Side chains at the interface of a minibinder and a twin-arginine signal protein

An arginine, flanked by a histidine and an asparagine, sits in a loop of the target, an alphaproteobacterial protein annotated as a twin-arginine translocation pathway signal. Arginine offers a partner both a charged tip for hydrogen bonding and a long carbon stem for packing.

The target sequence: MFDKAKSRRGFLGLGLSAAATLVVSNPVEAAVRRMPERHIHLYNTHTGETLKSVYWAEGHYQTKSIAQISRFLRDHRNNQVHPMDPKLLDMMNSVQRKMGAKGPIHIICGYRSPATNAIMASLSDGVATQSLHTQGKAVDIRLPGHATRHVGKAALSLKAGGVGIYPASDFVHIDTGRVRTW

The starting binder, a miniprotein of 71 residues: QIPIEVFDYEESIVLRHNVGGGRYAFLLWDKKTKEIQFWTADPYGESMQVPESSIDKAVADALREKLKELL

The predicted pose of the binder on its target:
Amino acid sequence: MFDKAKSRRGFLGLGLSAAATLVVSNPVEAAVRRMPERHIHLYNTHTGETLKSVYWAEGHYQTKSIAQISRFLRDHRNNQVHPMDPKLLDMMNSVQRKMGAKGPIHIICGYRSPATNAIMASLSDGVATQSLHTQGKAVDIRLPGHATRHVGKAALSLKAGGVGIYPASDFVHIDTGRVRTW
Amino acid sequence: QIPIEVFDYEESIVLRHNVGGGRYAFLLWDKKTKEIQFWTADPYGESMQVPESSIDKAVADALREKLKELL
């Protein structure tokens, strides 16, 4: 009553090269699942909340963790929540690791609702009427104990998006848009 | 008379009144949803969405009247 194993996992060239896209061998899949977890440790300067979360594990972004982080990064002025770009979390994780920072990343600004952005634009000529903060693709951060320009240089070295350096206000803007700096 | 400044943006109208001491009161009208929101700002530039009851009634009424003029 026993059937022969007929599966040829990872074997088929599939039209040959399709093996790179259709079937991953068990050893390669196992290696991907064993990659180090990615975690984030945040302090929200406006709400006083702190969050530690593993947002990438076993080869995948963790949907519940991403949702929790998105709520944490909500617009503090009206409590509106927007999905945050997971690549933005990778940028924050990488900056913290490059700097060797031991404490939480301080969040100065996360998601900014269109209403909040319009109010801010009416109060300051420097606020853009369109902002990647309104798309969940930007955050403004600081790392206590680390100079703003050093944090900015670490972020720039990633070549992962936009970086704005604000020494007077002691924060760095990072986003998942075009690689650019100001 | 309660002076009201108008900021007519692509997706919203923002009406602003300087209440003095670096403080502002606002009405935001969302052009898509046609909803009204009230906001305040303090001397440090911090702004918050608030209930209408948090705004002085004369100011809130003036903001609403100005919106009617613009629509």

All structures and outcomes below were predicted computationally, and none was tested by experiment. Each mutant was made from the best design up to that point, called the parent sequence, and was compared with it.

With R16S, the binder was predicted to hold the target less avidly. The replacement exchanged a long, charged side chain on the binder's second strand for a short, neutral one. Neither the starting design nor the mutant had a reliable pose, so contacts could not explain the decline. Arg16 was retained.

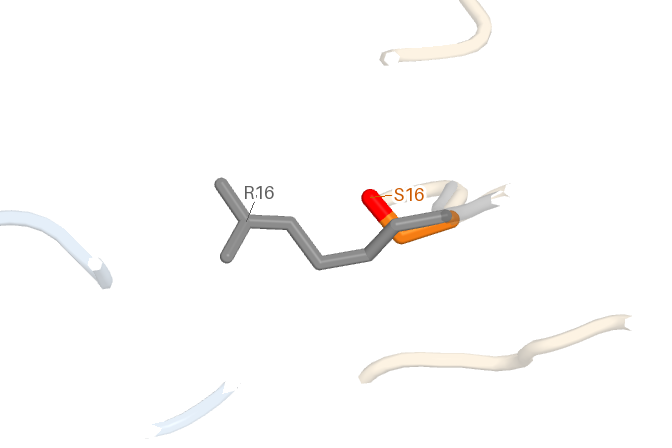
R16S, with the old binder laid onto the new pose and no target residue near enough to draw; in these close-ups the old side chain is gray, the new one orange and target residues blue. Dashes in these pictures mark polar contacts in a single prediction; the text goes by what most predictions agree on, which may be fewer bonds.

For F26L, the predicted affinity was a large improvement over the parent sequence. The binder now had a credible pose, with Leu26, on its third strand, packed against Ile119 in a target helix. Both phenylalanine and leucine are hydrophobic, but the smaller, more flexible leucine may have fitted the branched isoleucine where a rigid ring could not. This mutant became the parent sequence.

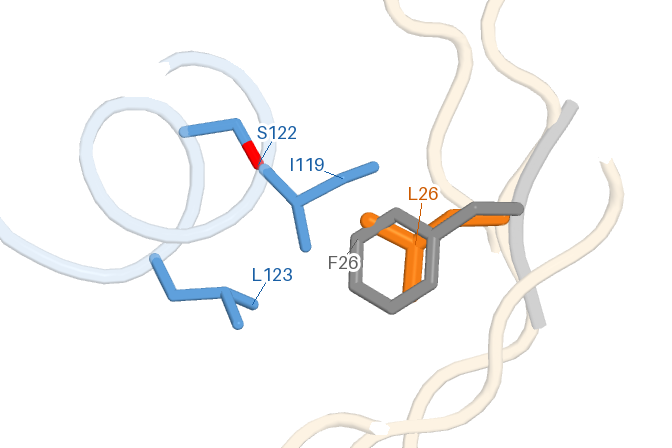
F26L beside target residues Ile119, Ser122 and Leu123.

With L26H, L28F and E46K, computed binding came out weaker than for the parent sequence. On the third strand, Leu26 had packed against the target's Ile119, and Leu28 against Ala115 and Ile119, while Glu46 on the fifth strand had only grazed the target's His46, His76 and Arg77. The mutant bound in a different pose, with His26 on Ala147, Phe28 on Ala147, Arg149 and His150, and Lys46 on Asp170. The two rings may have fitted the helix poorly, although the charge reversal could also have contributed. All three replacements were dropped.

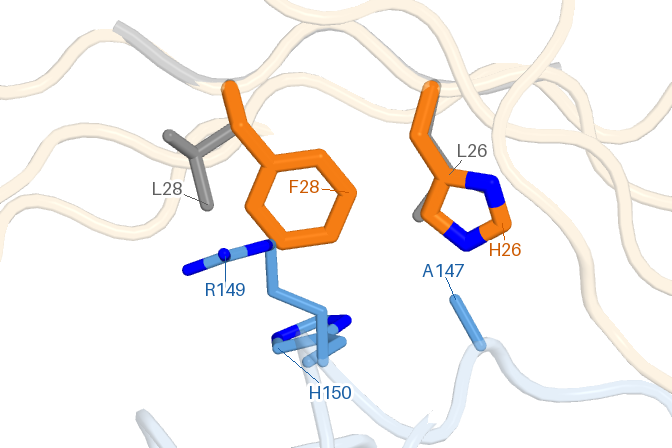
L28F and L26H near target Ala147, Arg149 and His150, with the old binder laid onto the new pose.

Modelled with the target, the mutant carrying F7L, Y9Q and L28A seemed a far weaker binder. On the first strand, Phe7 had rested on the target's Ser122, and Tyr9 had covered Ala118, Ala121 and Ser122 while hydrogen bonding to the Ser122 backbone. Leu28 had covered Ala115 and Ile119. All three side chains became smaller, and no dependable pose remained. Lost packing surface was a plausible cause, but it could not be traced to one position. The parent sequence stood.

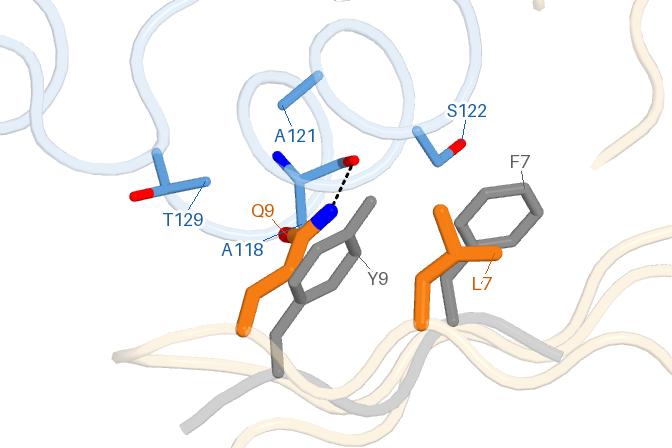
Y9Q and F7L with target Ala118, Ala121, Ser122 and Thr129.

The Y9R, S12M and Q49E mutant was predicted to bind much worse. Besides the ring of Tyr9, it changed Ser12, a second-strand residue that had brushed the target's Ala118, and Gln49, on the fifth strand. Gln49 had packed on the target's Asn78 and formed a backbone-to-backbone hydrogen bond with Arg77. Glutamate has the same backbone atoms, so any harm there presumably came from its charge, while methionine may have crowded the helix. The mutant lacked a trustworthy pose in which to check either idea, and it was discarded.

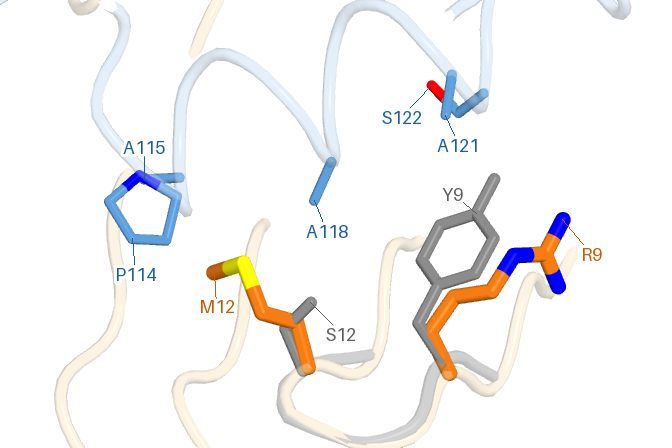
Y9R and S12M, laid onto the earlier design's pose, near target Pro114, Ala115, Ala118, Ala121 and Ser122.

With Y24V, L26V and E46N, the binder was expected to grip far less avidly. Tyr24 and Leu26, neighbors on one face of the third strand, had packed on the target's Leu123 and Ile119 respectively, whereas Glu46 had made only glancing contacts. The mutant could not be placed with confidence. Valine suits a strand and is hydrophobic, but it is short and may have failed to reach the helix. None of these replacements was kept.

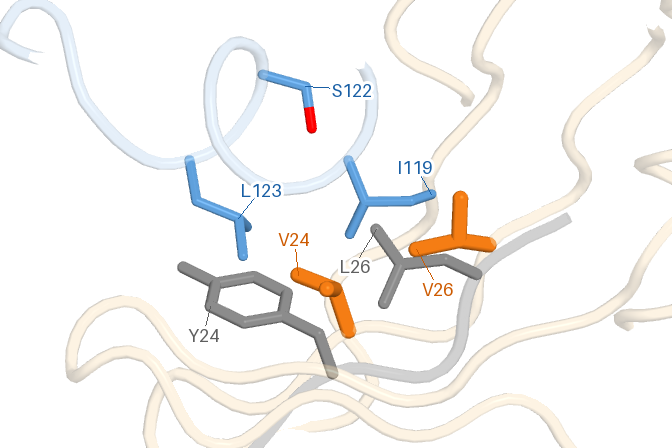
L26V and Y24V with target Ile119, Ser122 and Leu123.

For L28I with A41V, predicted affinity fell far below that of the parent sequence. Leu28 had lain against the target's Ala115 and Ile119, and Ala41, on the fourth strand, against Leu123. The pose became uncertain even though both positions stayed hydrophobic. Isoleucine and valine branch right next to the backbone, and a snug interface may have had no room for that bulk at one position or both. The mutant was set aside.

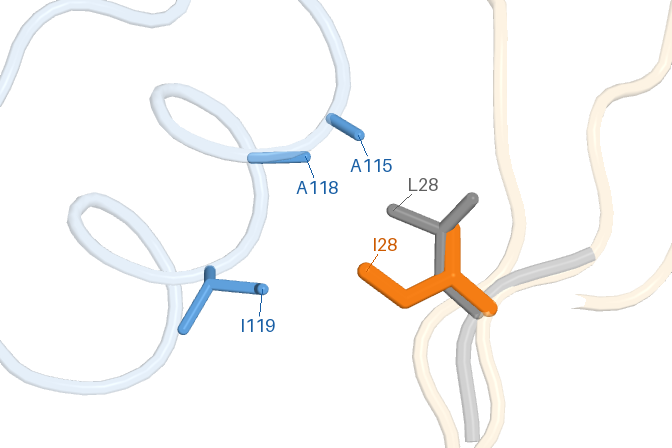
L28I with target Ala115, Ala118 and Ile119.

With V14I, Q37E and A41E, modelled binding came out much weaker. Val14, on the second strand, had nestled among the target's Ala118, Ile119 and Ser122. On the fourth strand, Gln37 had skimmed Ala115 and Ala41 had packed on Leu123. No reliable pose survived. Placing a charged glutamate against a leucine was one likely cost, and enlarging the closely packed valine was another, but the effects were not separated. The parent sequence was unchanged.

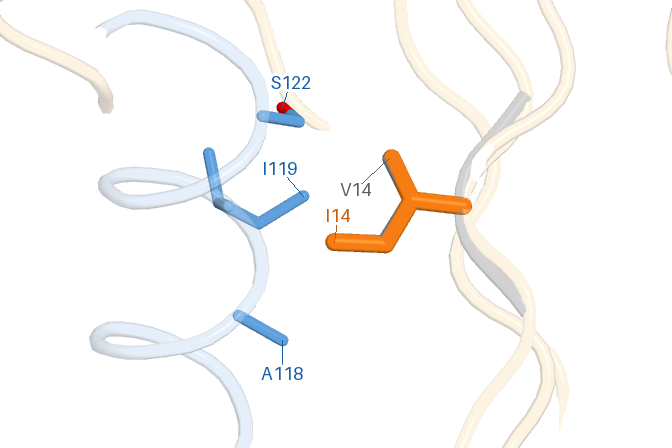
V14I, laid onto the earlier design's pose, with target Ala118, Ile119 and Ser122.

The R16T mutant, modelled in complex, appeared to be a far weaker binder. Arg16 had hydrogen bonded to the backbone of the target's Ser122. The mutant adopted another pose, with Thr16 against Met35. Backbone carbonyls near the end of a helix are good acceptors for a long, positively charged donor, and threonine was probably too short to take that role. Because this was a single replacement, the loss belonged to position 16, and arginine stayed.

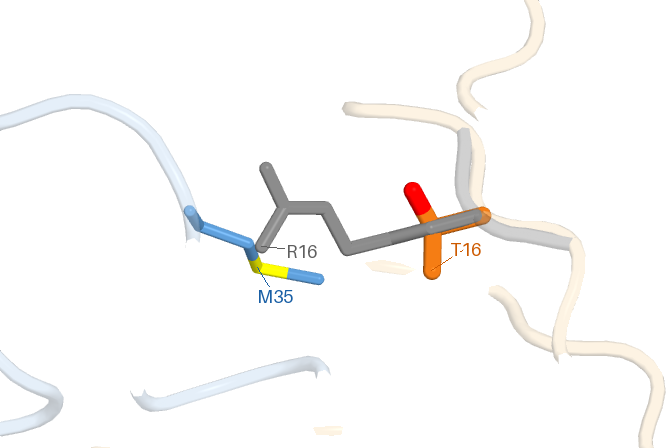
R16T near target Met35, with the old binder laid onto the new pose.

The N18D and S47V mutant was predicted to bind the target better. Position 18, on the second strand, had no lasting target contact as either residue. On the fifth strand, Ser47 had hydrogen bonded to the target's Arg77, whereas Val47 packed on Ile119. Elsewhere, the binder's Tyr9 stopped packing on Ser122. Extra hydrophobic cover for Ile119 may have outweighed the lost hydrogen bonding, although a contribution from Asp18 could not be excluded. Both replacements entered the parent sequence.

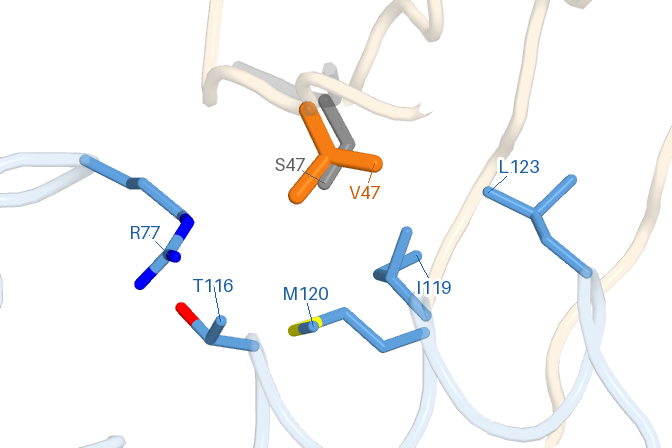
S47V among target Arg77, Thr116, Ile119, Met120 and Leu123.

With W39Y, E46I and M48T, the binder was predicted to bind much less avidly. Trp39, on the fourth strand, had spanned the target's loop and helix, touching Arg77, Ala115, Thr116 and Ile119. Met48, on the fifth, had packed on Arg77, and Glu46 had only brushed the target's His46. The mutant had no dependable pose. Tyrosine may have been too narrow to fill the tryptophan's place, and threonine too short to lie along the arginine. These replacements were not carried forward.

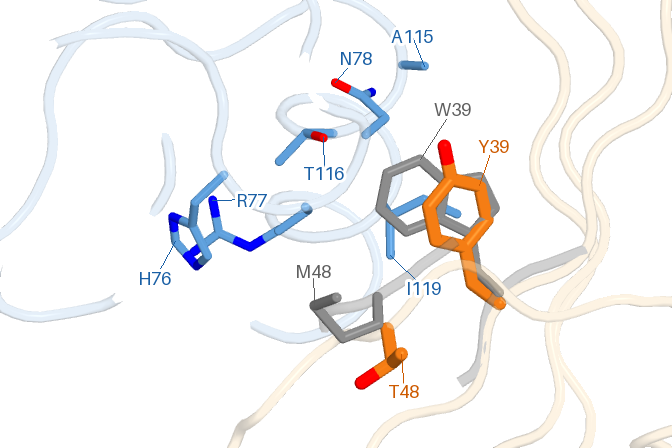
W39Y and M48T with target His76, Arg77, Asn78, Ala115, Thr116 and Ile119.

For R16K, predicted affinity showed no real departure from the parent sequence. Lys16 hydrogen bonded to the backbone of the target's Ser122, just as Arg16 had. Set beside the serine and threonine mutants, this suggested that the position needed a long, positive donor and that either basic residue would serve. With no gain, the parent sequence kept arginine.

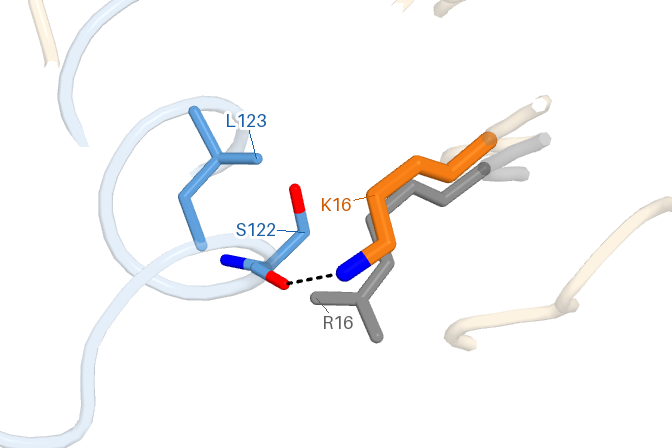
R16K beside target Ser122 and Leu123.

With Y24L, L26M and V47N, computed binding came out far weaker. Leu24 only grazed the target's Leu123, on which Tyr24 had packed, while Met26 still reached Ile119. Asn47 kept the valine's contact with Ile119, added packing on Arg77 and Leu123, and hydrogen bonded to Arg77. New contacts therefore did not guarantee a better prediction. Weaker cover of Leu123 by position 24, or the cost of burying a polar amide among hydrophobic groups, may have been responsible. The mutant was dropped.

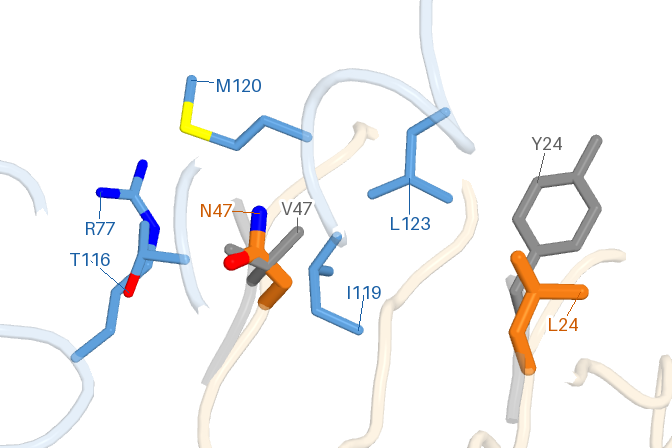
V47N and Y24L with target Arg77, Thr116, Ile119, Met120 and Leu123.

In the modelled complex, the E46D mutant seemed a weaker binder. Aspartate kept the charge but was one carbon shorter, and it lost the glutamate's faint contact with the target's His46. Along the same strand, Val47 gained a backbone hydrogen bond to Arg77, while Gln49 stopped packing on Asn78. The strand may have shifted against the loop, but these small changes did not clearly explain the decline. Glu46 was retained.

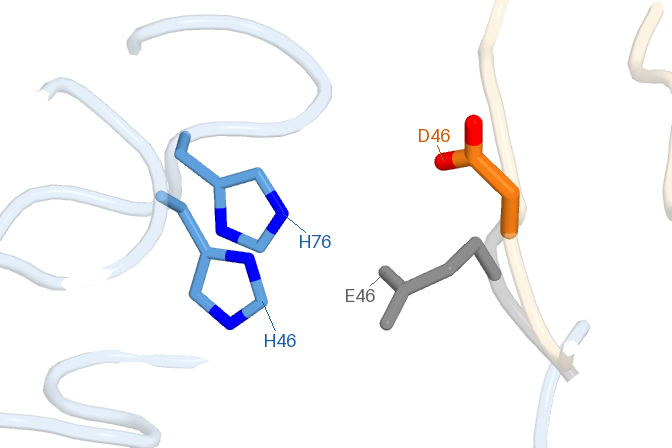
E46D near target His46 and His76.

The Y9K, R16K and Q37S mutant was predicted to bind better. Tyr9 had packed on the target's Ala118, Ala121 and Thr129 and hydrogen bonded to the Ser122 backbone, yet Lys9 made no persistent contact. Ser37 gave up the glutamine's light touch on Ala115, and the binder's Trp39 stopped packing on Arg77. Lys16 preserved the bond to Ser122. The contacts did not account for the gain. Since R16K alone had been neutral, the other replacements or the combination probably mattered. Tyr9 was evidently dispensable here, which cautioned against blaming its loss for the earlier declines. This mutant became the parent sequence.

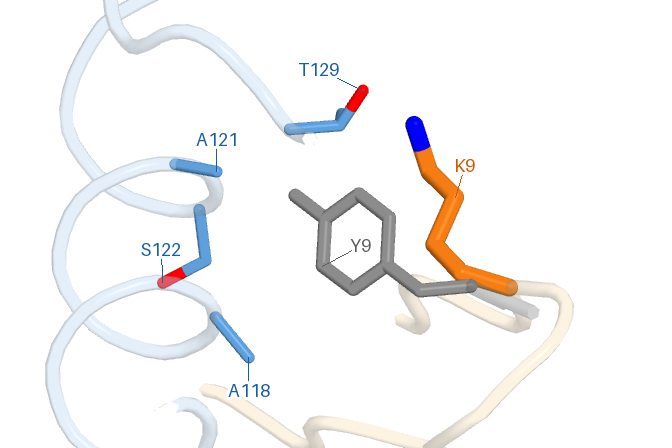
Y9K with target Ala118, Ala121, Ser122 and Thr129.

With E11A and G21N, the binder was expected to bind about as avidly as before. Both positions lay in binder loops and had no sustained target contact before or after replacement, which probably explained why removing a charge and replacing a glycine mattered so little. Neither was kept.

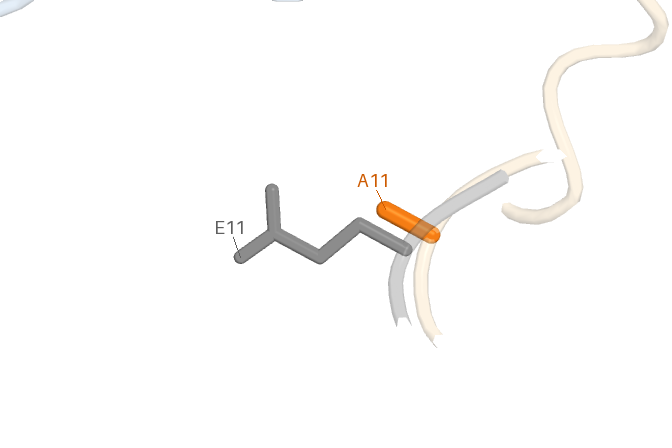
E11A, with no target residue close enough to be drawn.

The best design overall thus carried Y9K, R16K, N18D, F26L, Q37S and S47V. It had a confidently modelled interface and was predicted to bind far better than the starting design.

Its sequence: QIPIEVFDKEESIVLKHDVGGGRYALLLWDKKTKEISFWTADPYGEVMQVPESSIDKAVADALREKLKELL

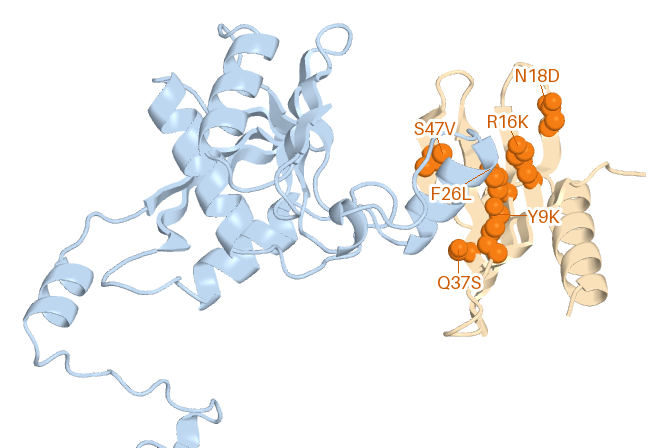
The final complex, with the target pale blue, the binder pale orange and the side chains that differ from the start shown as orange spheres.

For this target, the predictions favored a binder whose strands covered the helix from Ala115 to Leu123 and met the loop at Arg77 and Asn78. The target's Ile119 was the hub, surrounded by the binder's Val14, Leu26, Leu28, Trp39 and Val47. Leucine at 26 had the clearest support, as a single replacement that far outperformed phenylalanine. Evidence for the other packing positions came from combined replacements and was less certain. It favored compact hydrophobic residues at 14 and 47, leucine at 28 and a broad tryptophan at 39, with aromatic Tyr24 and small Ala41 against the target's Leu123, and Phe7 against Ser122.

At the edges, the predictions favored lysine or arginine at binder position 16 to reach the Ser122 backbone, Met48 along Arg77, and Gln49 pairing with the Arg77 backbone and packing on Asn78. Glutamate was preferred to aspartate at 46, while positions 9, 11, 21 and 37 needed no steady contact. The models argued against short side chains at 16 and rings at 26 and, more tentatively, against shrinking the aromatic residues at 7, 24 and 39, reshaping Leu28, enlarging Ala41, or placing charges and amides in the hydrophobic center.